The starting design is an antibody Fv set against a largely helical target, the terminase small subunit from Emiliania huxleyi.

Target: MESLETIQAALVADPGNAQQTAHKGEVVTALKARLAEVMAKLENDTDNEEMLTLAADLGEVIENAEK

Starting design: VH: QVQLVESGGGLVKPGGSLRLSCAASGFTFSFNIMNWVRQAPGKGLEWVGRINPKPLDYTTDHAAPVKGRFAISRDDSENTLYLQMNSLKTEDTAVYYCTTRYLDRRRGRRRSKLVWGQGTMVTVSS VL: DIQMTQSPSSLSASVGDRVTITCRAGQSIPITVNWYQQKPGKAPKLLIYATSKLESGVPSRFSGSGSGTDFTLTISSLQREDFATYYCQQSSKNRSFGGGTKVEIK

Computed backbone of the complex, before any changes:
Amino acid sequence: MESLETIQAALVADPGNAQQTAHKGEVVTALKARLAEVMAKLENDTDNEEMLTLAADLGEVIENAEK
Amino acid sequence: QVQLVESGGGLVKPGGSLRLSCAASGFTFSFNIMNWVRQAPGKGLEWVGRINPKPLDYTTDHAAPVKGRFAISRDDSENTLYLQMNSLKTEDTAVYYCTTRYLDRRRGRRRSKLVWGQGTMVTVSS
Amino acid sequence: DIQMTQSPSSLSASVGDRVTITCRAGQSIPITVNWYQQKPGKAPKLLIYATSKLESGVPSRFSGSGSGTDFTLTISSLQREDFATYYCQQSSKNRSFGGGTKVEIK
């Protein structure tokens, strides 16, 4: 399975790669869906440190991918 | 240095409107659930409402006494939380705080912490 | 909104006393409760979260317990600096607070 890090490295080397650009979009969309699931759990369990950690980690990865 | 700073308080007549701001720094604002809490002079703490972050479509919830009169919004690009207060009543007189749980990563162990602003005073009086 | 009923509303105690404050949820939600200390002119300070977990930097004489609808904050040996008002808060849904307990030292 190709990681987001591998996709981003390929796009640094070839910014016009349409296949890798589309693949990055699919991965980022999946990460956003996962983050929404985590946030829904936090809404009803606001002190859950595992979910807080996961939300922060997912948020950071998404922000980096979209810059 | 995690910080929340409220502003925009002041004196307003009943029926008037006021908008409060809460400026955030030192944590990733765009993924936090943000809350407003108030405290009338000499009285207890009262939860006012919350706003969810973008992954939950910025949905909000409010305490019954302010529902329909207050609206919570946020601007993630400015790291700022807002409270729009309309149809103000004398019983809305209070210090208003913003507060959130954030993840403190700087100690090598990840711990959630609660941060409060210092508050901004709203006085509703004739 | 779910009502949190806190008792007593005030109490007087001596340094060294064991102090117990209770909070009752109007129904078997929430799952957890937070406890706060507030001194005059200051923002509230979190003491206990998730019903029983001690916040960093809070003295171990503070403890929390409970489940279902009944929750307790205990100060095992009251100190002069513990003169304050204490609040419980449900940590889910409406996040409502109890009415507070003012602790006065004799």

Binder residues are marked heavy or light and numbered sequentially along each chain; all others belong to the target. Heavy CDR-H1 and CDR-H2 cover a hydrophobic patch around L35, M39 and L42, with polar contacts to E43 and E63. CDR-H3 arginines pair with D47, D57 and E60, while the light chain meets the loop at T46 and D47. Every structure and binding outcome here is computed from modeled complexes, not measured.

Each variant is compared with the parent, the best design so far. We begin with heavy R110P + light S91T. The arginine rests on T53 and forms a salt bridge with D57, while the serine grazes T46 and D47. Predicted binding is unchanged. Neither replacement makes much contact, and heavy R105 loses its bridge to E60, so these charge pairs seem dispensable here.

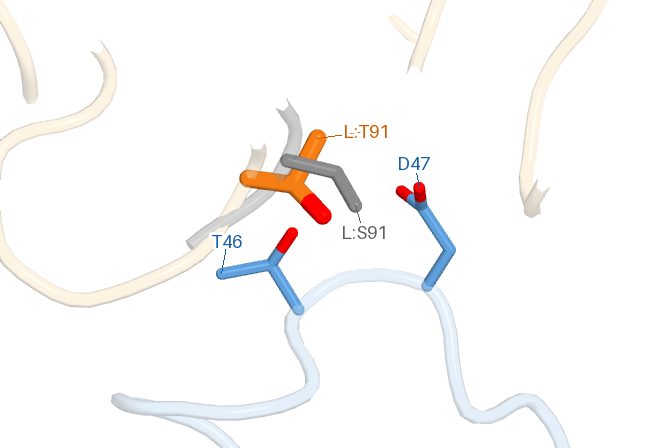
Light S91T beside target T46 and D47, with the old side chain gray, the new one orange and target residues blue. These views use one predicted model apiece and draw its polar contacts as dashes; the text counts only contacts that most of the models share.

Heavy P55V replaces a CDR-H2 proline lying against L35, A36 and M39. The edit is predicted to be neutral. Valine keeps L35 and A36 but lets go of M39; another small hydrophobic residue apparently serves about as well.

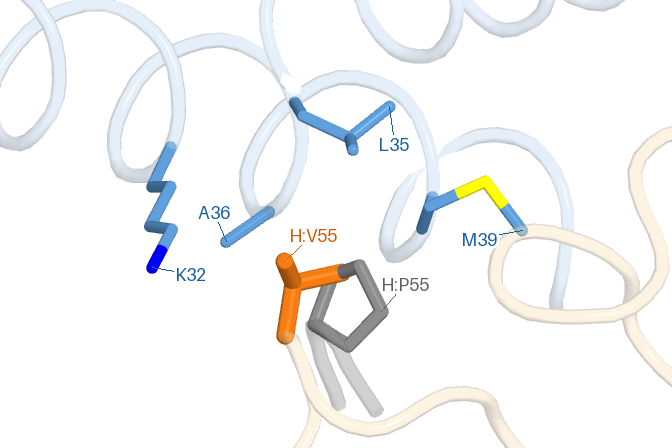
Heavy P55V with target K32, L35, A36 and M39.

Next is heavy T28Y + S30V + L103F. The threonine has no steady contact, the serine hydrogen-bonds to E63, and the leucine touches T53. Predicted binding stays level. Tyrosine takes over the E63 bond that valine cannot make, and phenylalanine spans T53 and A56. Gains and losses may cancel.

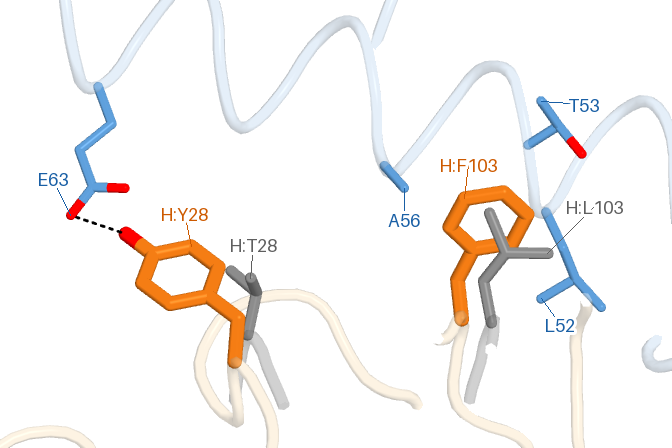
Heavy L103F and T28Y with target L52, T53, A56 and E63.

Heavy F31M swaps out a ring that sits on L35, G59 and E63. No change in affinity is expected. Methionine retains only L35, hinting that this hydrophobic contact matters more than the ring's wider reach.

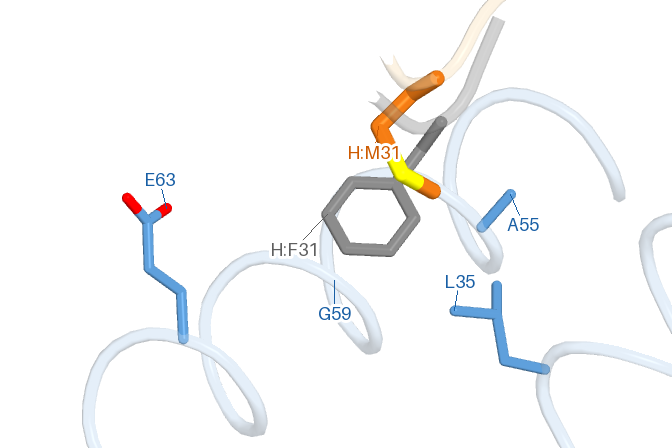
Heavy F31M with target L35, A55, G59 and E63.

Heavy R50Q + P55I + R110Q alters the arginines bridging to E43 and D57, plus the proline on L35, A36 and M39. The combination is predicted to be neutral. Both salt bridges go, while isoleucine keeps the proline's contacts and adds K32. Extra packing may offset the lost charge pairs.

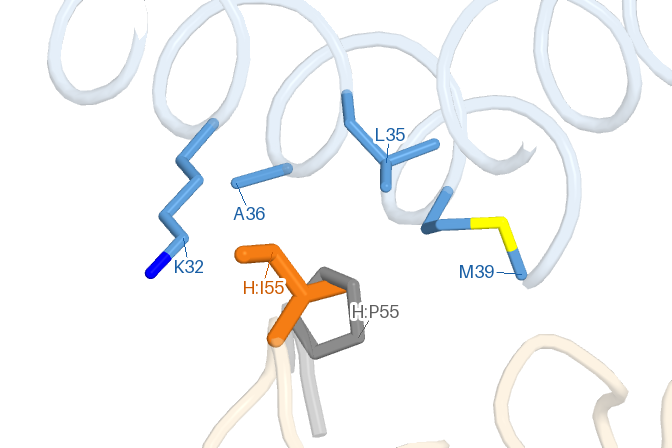
Heavy P55I with target K32, L35, A36 and M39.

In heavy N52R + S112R + light S91Q, the outgoing asparagine hydrogen-bonds to E43. Heavy S112 lies against E49 and bonds to it through the backbone, and light S91 brushes T46 and D47. Predicted binding is weaker. The model finds no reliable docking, so contacts cannot explain why, though three larger side chains could crowd the interface.

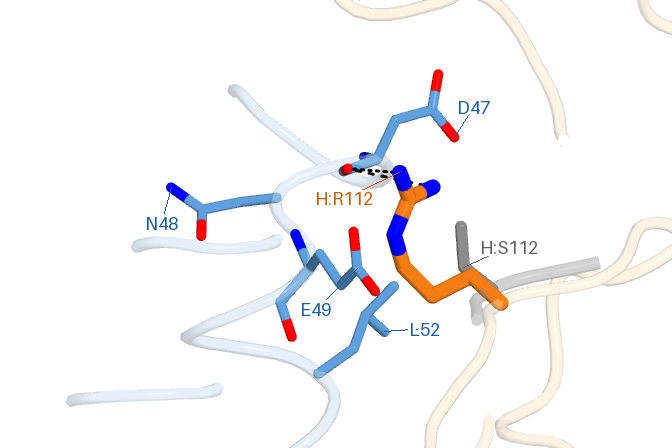
Heavy S112R with target D47, N48, E49 and L52.

Light S91T now appears alone, at the serine skimming T46 and D47. Predicted binding is unaffected. Threonine only brushes N44 and D45, so its extra methyl group seems to find little to grip.

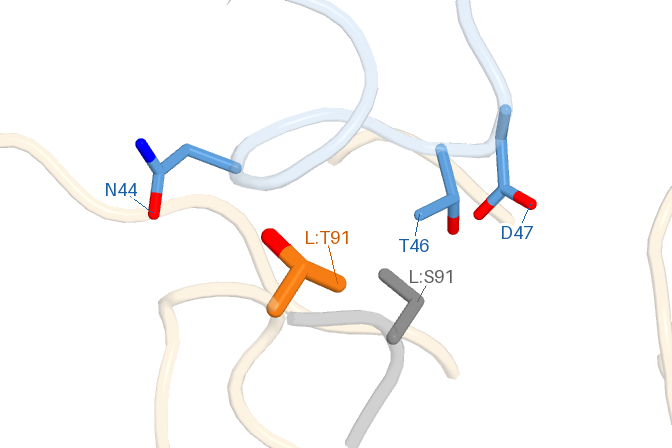
Light S91T with target N44, T46 and D47.

Heavy L56F + S112R + light Y49F changes residues touching M39 and A40, E49, and D47, respectively. This is expected to reduce affinity, and again the complex cannot be placed with confidence. Heavy S112R is common to both such variants, making it a suspect despite the acidic neighborhood, but it is never tested alone.

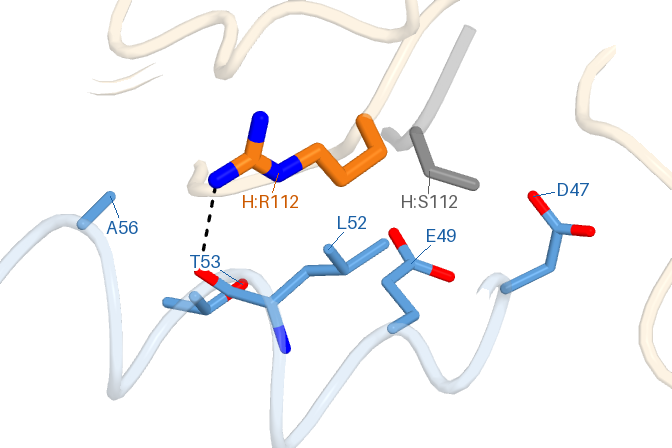
Heavy S112R with target D47, E49, L52, T53 and A56.

Heavy S30G + L103F edits the serine bonded to E63 and the leucine on T53. Predicted binding holds steady. Glycine makes no lasting contact, and phenylalanine again adds A56. Either both changes matter little or they balance.

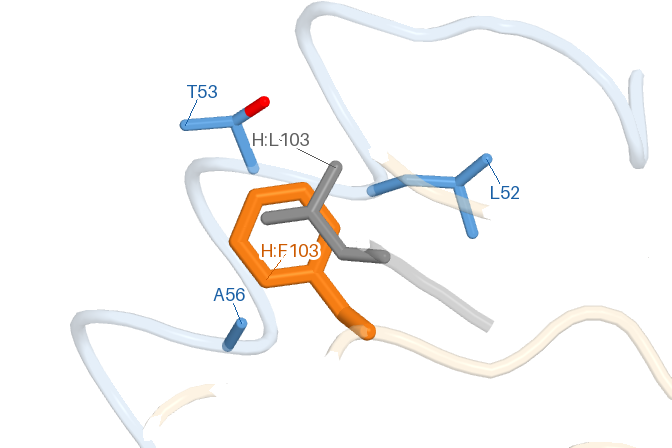
Heavy L103F with target L52, T53 and A56.

Heavy S112I puts a branched hydrocarbon in place of the serine that touches and backbone-bonds to E49. Predicted binding is improved, and this becomes the parent. Isoleucine gives up the hydrogen bond but packs against both E49 and L52. Heavy R101 also reaches L52, and light Y49 bonds to E49, although heavy I33 and P55 shed some contacts. Covering the nonpolar L52 is the likely benefit.

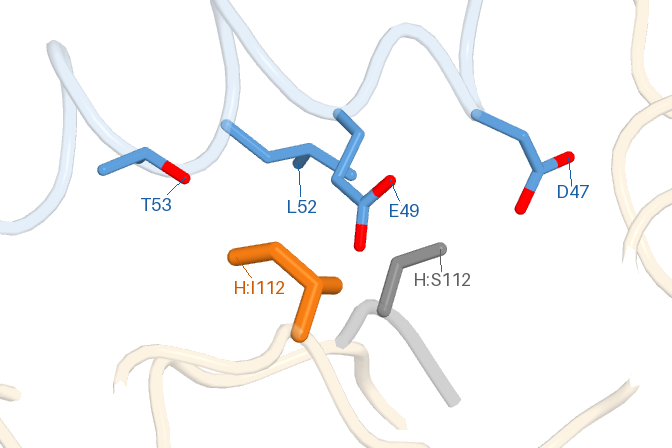
Heavy S112I with target D47, E49, L52 and T53.

Heavy R101K exchanges an arginine that bridges to D47 and leans on L52. The swap is predicted to be neutral. Lysine preserves both interactions, probably because it too offers a positive tip on a long hydrocarbon stem.

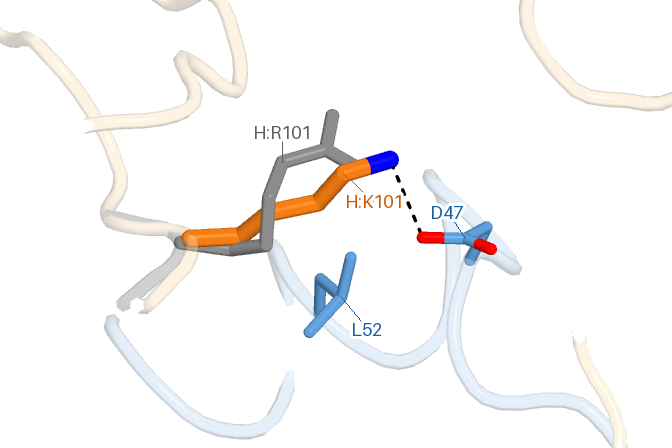
Heavy R101K with target D47 and L52.

Heavy N52M + light K93R replaces the asparagine bonded to E43 and a lysine just within reach of E43 and N44. Predicted binding is stronger, and both edits carry forward. Methionine lies across M39 and E43, while arginine forms a salt bridge with E43. Plausibly one covers greasy surface while the other satisfies the charge, but their contributions cannot be separated.

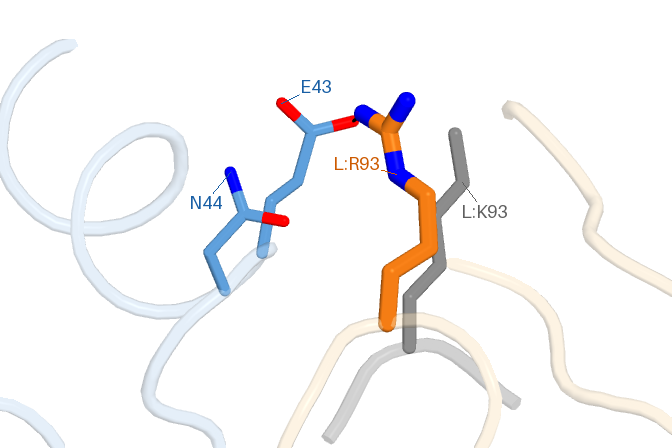
Light K93R with target E43 and N44.

Light S92N changes a serine in faint contact with E43, N44 and T46. Predicted binding is unchanged. Asparagine remains peripheral, grazing N44 and T46, which may be why the swap matters little.

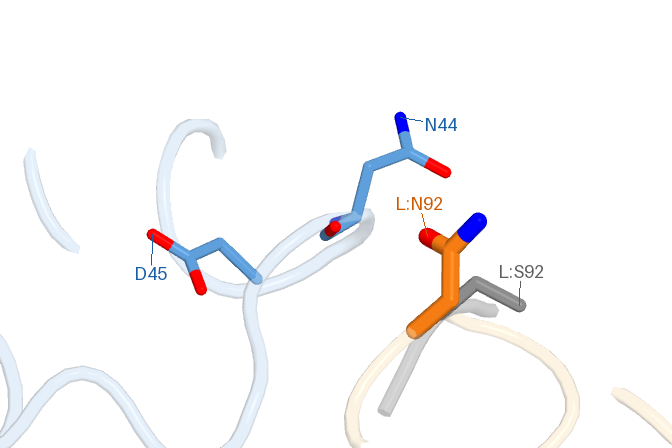
Light S92N with target N44 and D45.

In heavy T28S + K54E + P55V, the threonine only skims E63, the lysine has no steady partner, and the proline now covers L35 and A36. The set is expected to enhance affinity, and all three edits join the parent. Serine hydrogen-bonds to E63, valine extends to K32, and glutamate makes no steady contact. Heavy P55V alone was predicted to be neutral in an earlier parent, so the gain may need its companions or the altered surroundings.

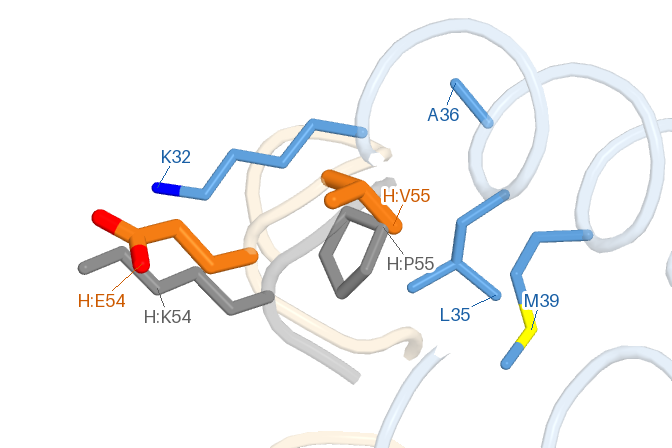
Heavy P55V and K54E with target K32, L35, A36 and M39.

Heavy S30T + L56T + K113E involves one residue in steady contact, the leucine on A36, M39 and E43. Predicted binding is about the same. The shorter threonine at heavy 56 keeps A36 and M39, apparently enough, and the other new side chains remain unengaged.

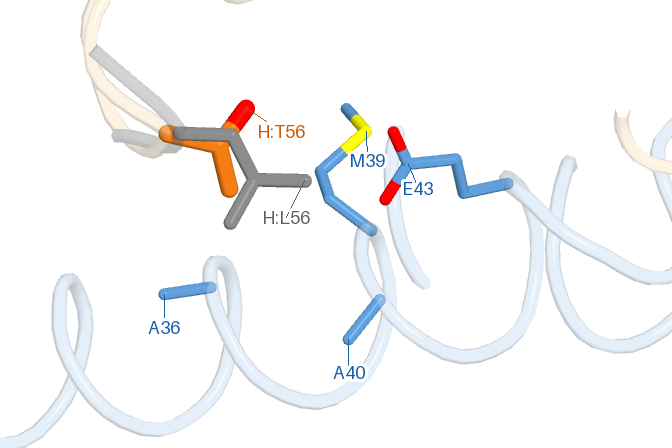
Heavy L56T with target A36, M39, A40 and E43.

Heavy R101L + L103Y replaces the arginine on D47 and L52 and the leucine on T53 and A56. The pair is predicted to be strongly deleterious. Leucine touches D47 without pairing its charge and loses L52, tyrosine keeps T53 and A56, and heavy R110 loses its bridge to D57. Since lysine at heavy 101 and phenylalanine at heavy 103 were tolerated, the lost charge is the likelier cause, though tyrosine's hydroxyl could contribute.

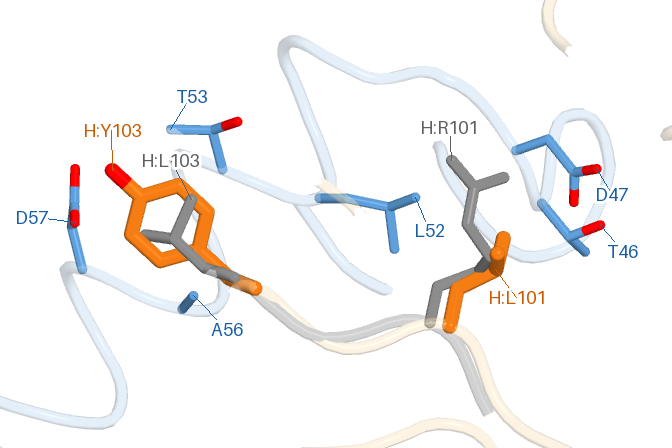
Heavy L103Y and R101L with target T46, D47, L52, T53, A56 and D57.

The best design overall carries heavy T28S + N52M + K54E + P55V + S112I with light K93R. Its predicted binding is far stronger than the starting design's, with moderate confidence in the modeled interface.

Final design: VH: QVQLVESGGGLVKPGGSLRLSCAASGFSFSFNIMNWVRQAPGKGLEWVGRIMPEVLDYTTDHAAPVKGRFAISRDDSENTLYLQMNSLKTEDTAVYYCTTRYLDRRRGRRRIKLVWGQGTMVTVSS VL: DIQMTQSPSSLSASVGDRVTITCRAGQSIPITVNWYQQKPGKAPKLLIYATSKLESGVPSRFSGSGSGTDFTLTISSLQREDFATYYCQQSSRNRSFGGGTKVEIK

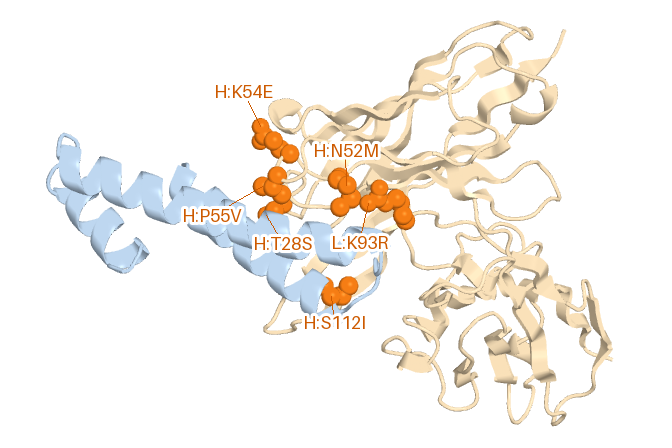
The final complex, with the target pale blue, the binder pale orange and side chains that differ from the start as orange spheres.

For this target, the predictions favor hydrophobic cover on the helices with positive charge beside it. Heavy 31, 33, 52, 53, 55 and 56 supply mostly nonpolar side chains around L35, A36, M39 and L42, with some freedom in size. Isoleucine at heavy 112, covering L52, is the only edit predicted to help on its own, and leucine or phenylalanine at heavy 103 suits T53 and A56.

Among the polar contacts, the predictions favor arginine or lysine at heavy 101 for D47, backed by light R95. Arginine at light 93, alongside heavy M52, suits E43, and heavy S28 offers E63 a hydrogen bond. The salt bridges to D57 and E60 look more negotiable. Avoid stripping the charge from heavy 101 or placing arginine at heavy 112, bearing in mind that both warnings come from combined edits.